Target, the glucose-specific EIIA component of the PTS system from an unclassified Rheinheimera (possibly a single domain): MPAPFGNLHLVHSLPAQHGISVASPLSGLILPLHQANEALVAAGLCGEGVLIQLQGNRLLAPFDGSCQRLDQAGQHIILRQHNGLRLDIHFPPQCLEHHGKGFDWQIPEQTTMNKGQCLLQFDLALFSNWLDAPYCMITLPQYNKFNRIWSRPCYHQALVDPLFLIEPKTAEPG

Starting binder, a nanobody: QVQLQESGGGLVQAGGSLRLSCAASGNPDSFDIIGWYRQAPGKEREFVAAINLDGRTVYADSVKGRFTISRDNAKNTVYLQMNSLKPEDTAVYYCASGLERYWGQGTQVTVSS

The target site combined a hydrophobic patch (Leu40, Val41, Leu45, Cys46) with strand residues including His76, Arg80, Arg86 and His90, and took in Leu70, Asp71, Tyr143 and Asn144. All structures and binding effects here were computed, and would need experiments to confirm them. Each variant was built on the best design so far, called the reference. Edits refer to the binder, and numbering is sequential along each chain.

## Variant 1: D29Y and Y102T

Binder Asp29 in CDR1 formed salt bridges with target Arg80 and Arg86, while Tyr102 in CDR3 hydrogen-bonded to the target's Leu70 backbone. With D29Y and Y102T, the binder was expected to bind far less avidly than the reference. Tyr29 lay against target Gln68, Leu70 and Ile78 without the salt bridges, and Thr102 made no lasting contact. Lost charge pairing was a likely cause, though the edits were not separated.

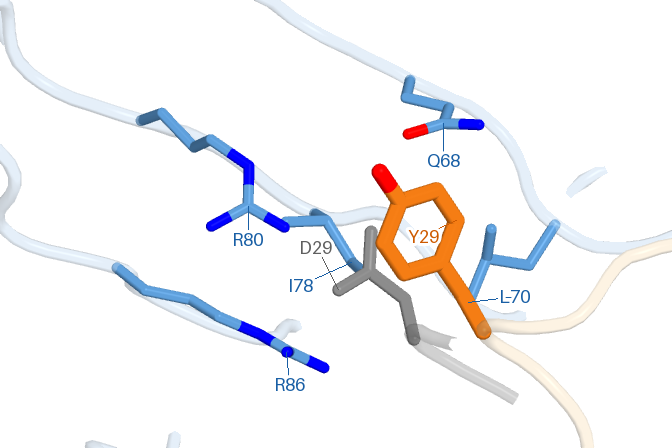
D29Y near target Leu70, Arg80 and Arg86, with the old side chain gray, the new one orange and target residues blue. Dashes in these pictures mark polar contacts in a single prediction; the text follows the consensus of the predictions, so the two can differ.

## Variant 2: R101I

Arg101 in CDR3 rested against target Asp71 and Leu96. Predictions placed R101I about level with the reference, which was retained. Isoleucine only grazed target Asp71, Gln75 and His76, suggesting that a positive charge was not essential here.

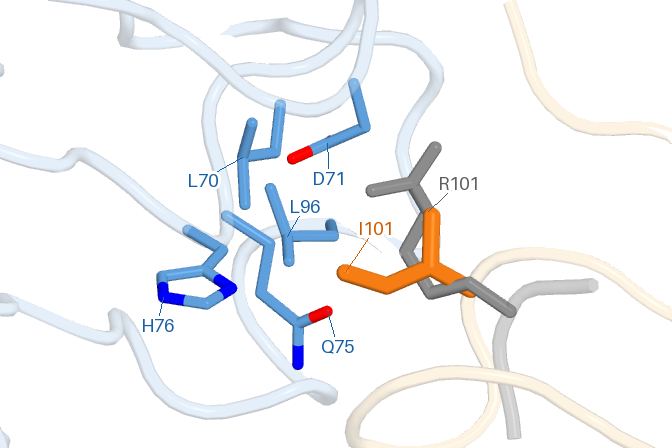
R101I near target Asp71, Gln75, His76 and Leu96.

## Variant 3: I33N and Y102E

Ile33 in CDR1 sat on target Leu45 and Cys46, and binder Tyr102 bonded to the target's Leu70 backbone. With I33N and Y102E, the modelled binder held the target far less firmly. Asn33 hardly reached the patch, and Glu102 found no stable partner. A polar amide probably suited this hydrophobic surface poorly, but either edit could have driven the drop.

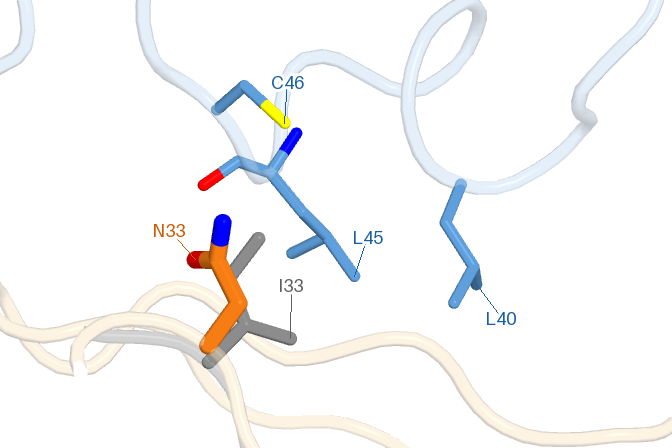
I33N beside target Leu40, Leu45 and Cys46.

## Variant 4: D54Q

Asp54 in CDR2 hydrogen-bonded to target Tyr143 and Asn144. The D54Q binder was predicted to bind more avidly and became the reference. Glutamine packed against both residues and hydrogen-bonded to the backbone of target Pro141. Its extra reach and its amide, which can donate a hydrogen bond to a backbone carbonyl, probably helped.

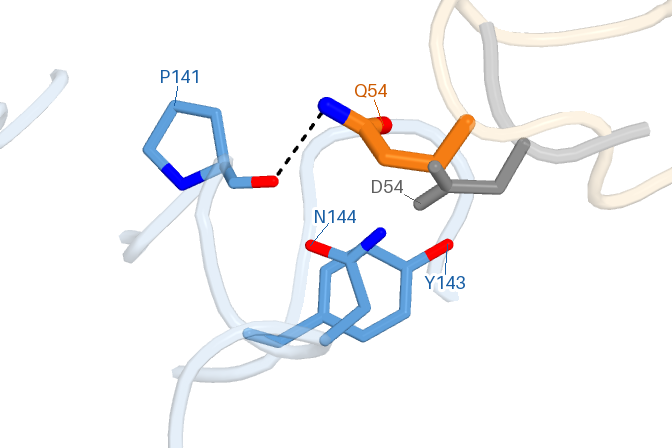
D54Q with target Pro141, Tyr143 and Asn144.

## Variant 5: R101G

In the new reference, binder Arg101 leaned on target Leu96. The computed ranking put R101G below the reference. Glycine made no persistent contact, although binder Glu100 gained a hydrogen bond to target His76. Since isoleucine had been tolerated, the cost may have come from removing the side chain altogether or loosening the loop.

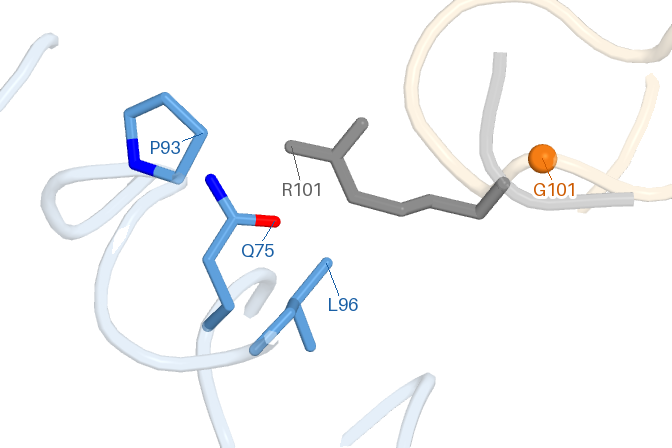
R101G near target Gln75, Pro93 and Leu96.

## Variant 6: S30D

Ser30 in CDR1 only brushed target Leu70. With S30D, the binder was predicted to hold the target about as firmly, and the edit was not kept. Aspartate stayed equally peripheral, apparently with no partner for its charge.

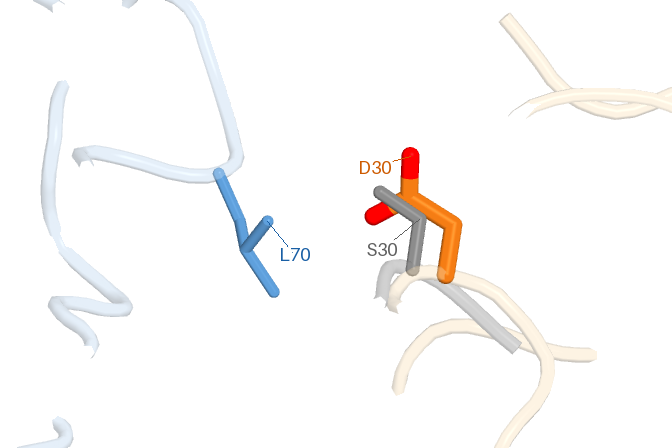
S30D beside target Leu70.

## Variant 7: R56G

Arg56 in CDR2 lay against target Phe5, Leu45 and Tyr143, hydrogen-bonded to the Gly44 backbone and formed a salt bridge with Glu48. The R56G binder was expected to bind far less avidly than the reference. Glycine kept only a glancing contact with target Leu45. Losing packing, hydrogen bonding and charge pairing together probably explained the large drop.

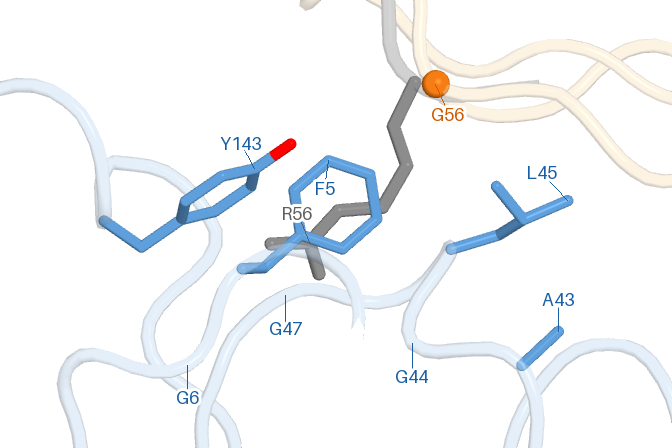
R56G among target Phe5, Gly44, Leu45 and Tyr143.

## Variant 8: A50V

Ala50 in CDR2 touched target Leu40. Predictions placed A50V far below the reference. Valine reached both Leu40 and Leu45 of the target, so the contacts alone did not explain the result. There may have been too little room for a branched side chain.

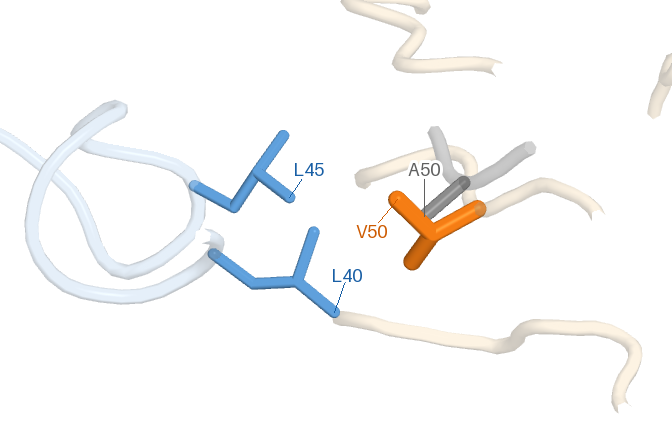
A50V against target Leu40 and Leu45.

## Variant 9: V58M and L99Y

Val58 in CDR2 rested on target Leu45, and Leu99 in CDR3 nestled among target Leu40, Val41, Cys46 and His90. With V58M and L99Y, the modelled binder held the target less firmly. Met58 shifted to target Ala39 and Ala43, while Tyr99 reached target His76 and hydrogen-bonded to His90 but lost Val41. Binder Ala50 also left target Leu40. The added bulk may have disturbed the fit, though neither edit could be singled out.

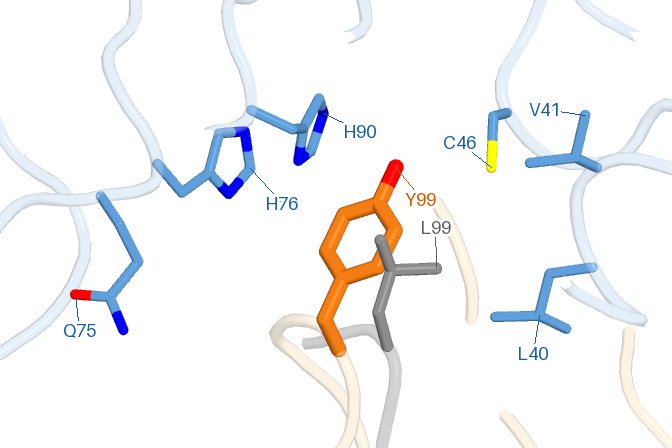
L99Y among target Leu40, Val41, Cys46, His76 and His90.

## Variant 10: R56Y

Binder Arg56 combined its packing with polar bonds to target Gly44 and Glu48. The R56Y binder was predicted to bind less avidly than the reference. Tyrosine retained only the contact with target Phe5. Its ring probably offered more than glycine had, but could not replace arginine's charged tip.

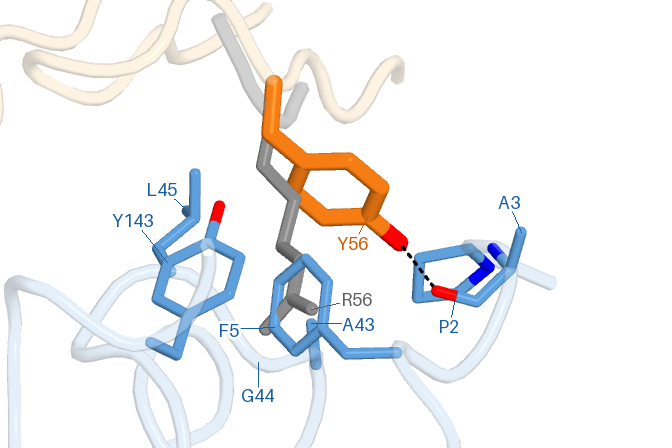
R56Y near target Phe5, Gly44, Leu45 and Tyr143.

## Variant 11: I33V

Binder Ile33 lay on target Leu45 and Cys46. The computed ranking put I33V above the reference, and the edit was carried forward. Valine kept both contacts, and binder Asp32 no longer sat close to the like-charged target Asp88. The smaller hydrophobic side chain may have fitted more easily, with less repulsion nearby.

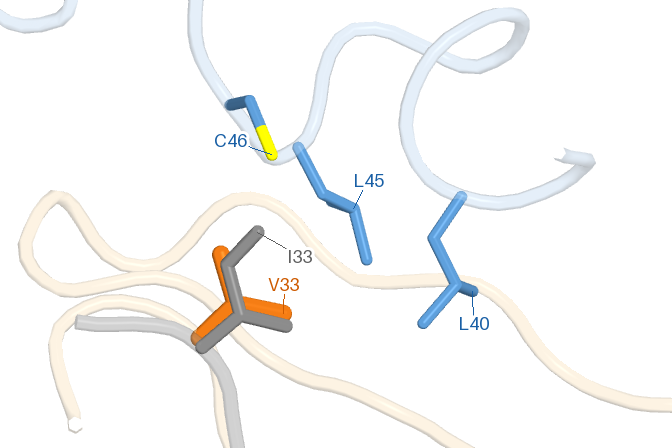
I33V beside target Leu40, Leu45 and Cys46.

## Variant 12: N27Y and N52Y

Asn27 in CDR1 skimmed target Gln68 and Leu70, while Asn52 in CDR2 lay against target Leu45 and hydrogen-bonded to its backbone and to Tyr143. With N27Y and N52Y, the binder was predicted to hold the target far less firmly. The complex could not be modelled reliably, leaving the new contacts unknown. A bulky ring in place of the closely engaged Asn52 was a plausible but unproven cause.

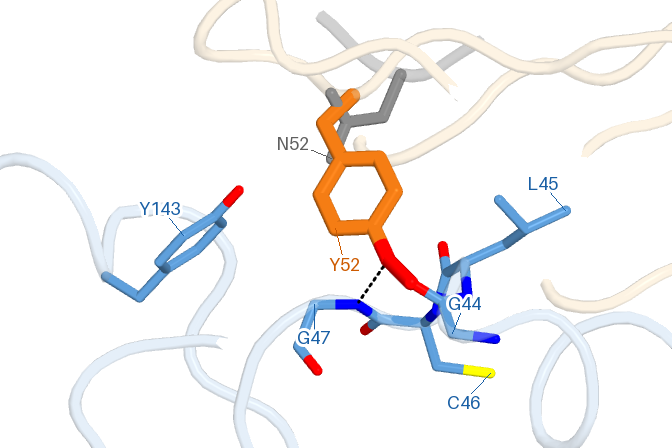
N52Y near target Gly44, Leu45, Cys46 and Tyr143.

## Variant 13: Q54D and V58Y

Binder Gln54 bonded to the target's Pro141 backbone, and binder Val58 touched target Leu45. With Q54D and V58Y, the binder was expected to bind about as avidly as the reference, which stayed in place. Asp54 regained its hydrogen bonds to target Tyr143 and Asn144, and Tyr58 spread over target Leu40, Ala43 and Leu45. Because glutamine had earlier outperformed aspartate, the broader packing may have offset the reversion.

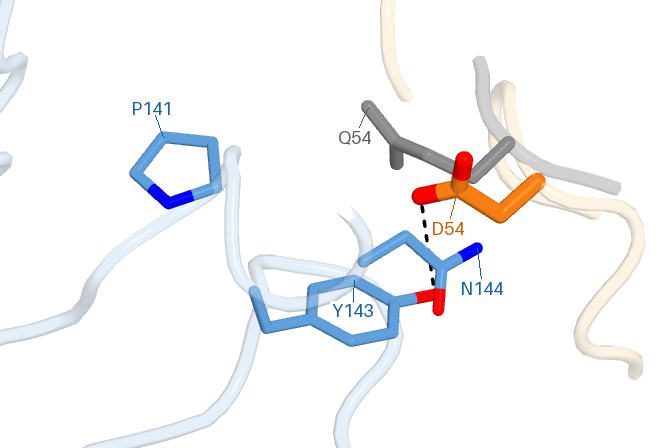
Q54D with target Pro141, Tyr143 and Asn144.

## Variant 14: V58L and G98D

Binder Val58 sat on target Leu45, whereas Gly98 in CDR3 had no consistent contact. Predictions placed V58L with G98D above the reference, and both edits were carried forward. Leu58 moved onto target Ala43, and Asp98 hydrogen-bonded to target His76, although binder Asp32 again approached target Asp88. The new bond was a likely contributor, but the gain belonged to the pair.

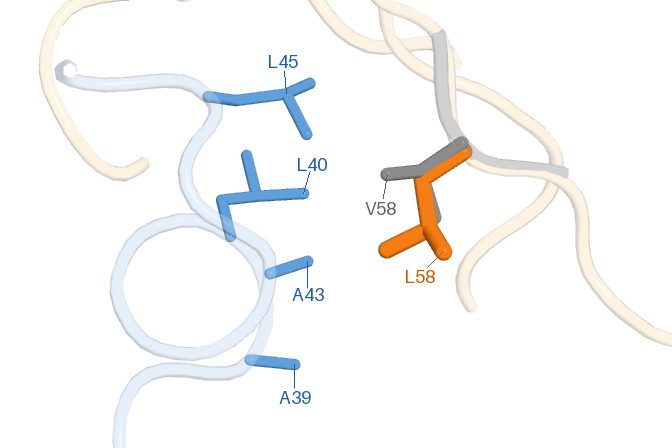
V58L near target Ala39, Leu40, Ala43 and Leu45.

## Variant 15: D98M

Binder Asp98 hydrogen-bonded to target His76. With D98M, the modelled binder held the target far less firmly. Methionine turned to target Leu40, while binder Val33, Ala50 and Leu99 lost contact with target Cys46, Leu40 and Val41, respectively. Despite some new contacts elsewhere, it probably both sacrificed a useful bond and unsettled the packing on the hydrophobic patch.

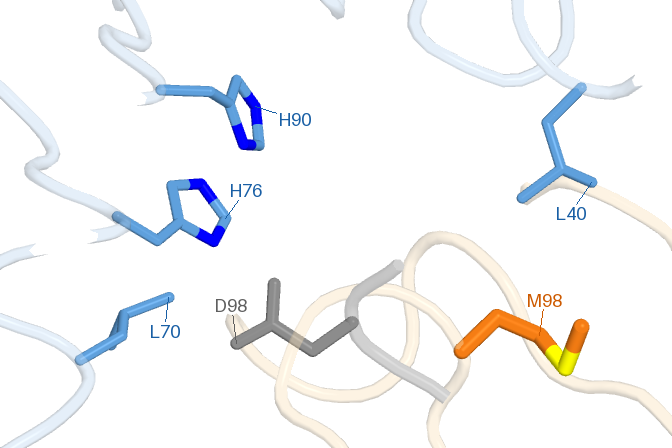
D98M among target Leu40, Leu70, His76 and His90.

## Variant 16: R101H

Binder Arg101 now lay against target Asp71 and Gln75, forming a salt bridge with the aspartate. The R101H binder was predicted to bind about as avidly as the reference, and arginine was kept. Histidine still touched target Asp71 without the salt bridge, again suggesting that having a side chain here mattered more than its charge.

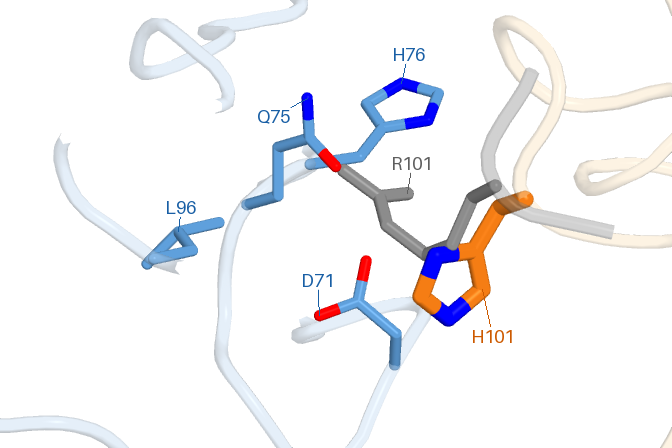
R101H near target Asp71, Gln75, His76 and Leu96.

## Variant 17: Y102F

Binder Tyr102 hydrogen-bonded to the target's Leu70 backbone. The computed ranking left Y102F roughly level with the reference, so it was not adopted. Phenylalanine made no sustained contact, implying that the bond contributed little. The earlier losses involving Y102T and Y102E therefore more likely came from their partner edits or from removing the ring.

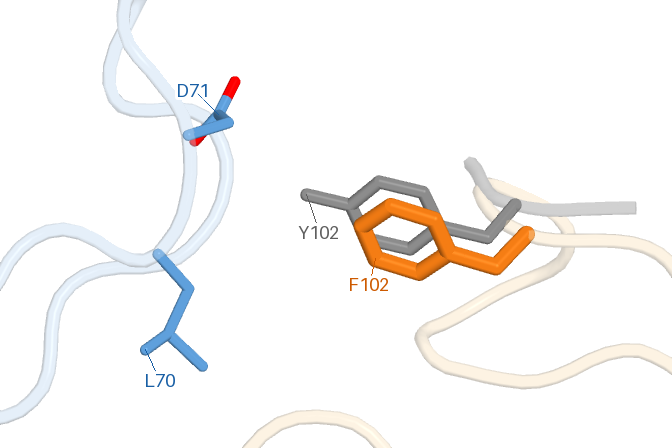
Y102F beside target Leu70 and Asp71.

## Final design

The best design carried I33V, D54Q, V58L and G98D. It was predicted to bind far better than the starting nanobody, with a confidently modelled interface.

Final sequence: QVQLQESGGGLVQAGGSLRLSCAASGNPDSFDVIGWYRQAPGKEREFVAAINLQGRTLYADSVKGRFTISRDNAKNTVYLQMNSLKPEDTAVYYCASDLERYWGQGTQVTVSS

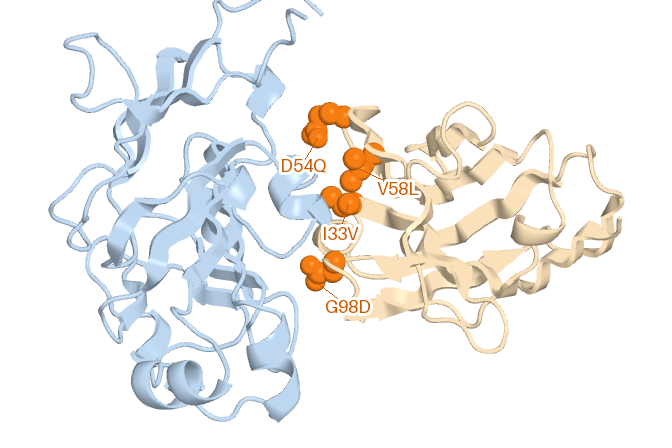
The final complex, with the target pale blue, the binder pale orange and side chains that differ from the start as orange spheres.

## What the target wanted from a binder

The predictions favored closely fitted hydrophobic side chains over the target's Leu40 to Cys46 stretch: binder Val33, framework Phe47, a small Ala50 and Leu99, with more latitude at Leu58. Around them, they favored matched polar groups. Binder Asp29 and Asp32 faced the target's arginines, Arg56 paired with target Glu48, and Asp98 bonded to target His76, while the amides of binder Asn52 and Gln54 reached the target backbone.

Single edits argued against enlarging binder Ala50, replacing Arg56, or placing methionine at 98 or glycine at 101. Paired edits suggested, less certainly, avoiding loss of the acid at 29, a polar residue at 33, and tyrosine at 52 or 99. Aspartate at 30, isoleucine or histidine at 101 and phenylalanine at 102 were tolerated, but brought no predicted gain.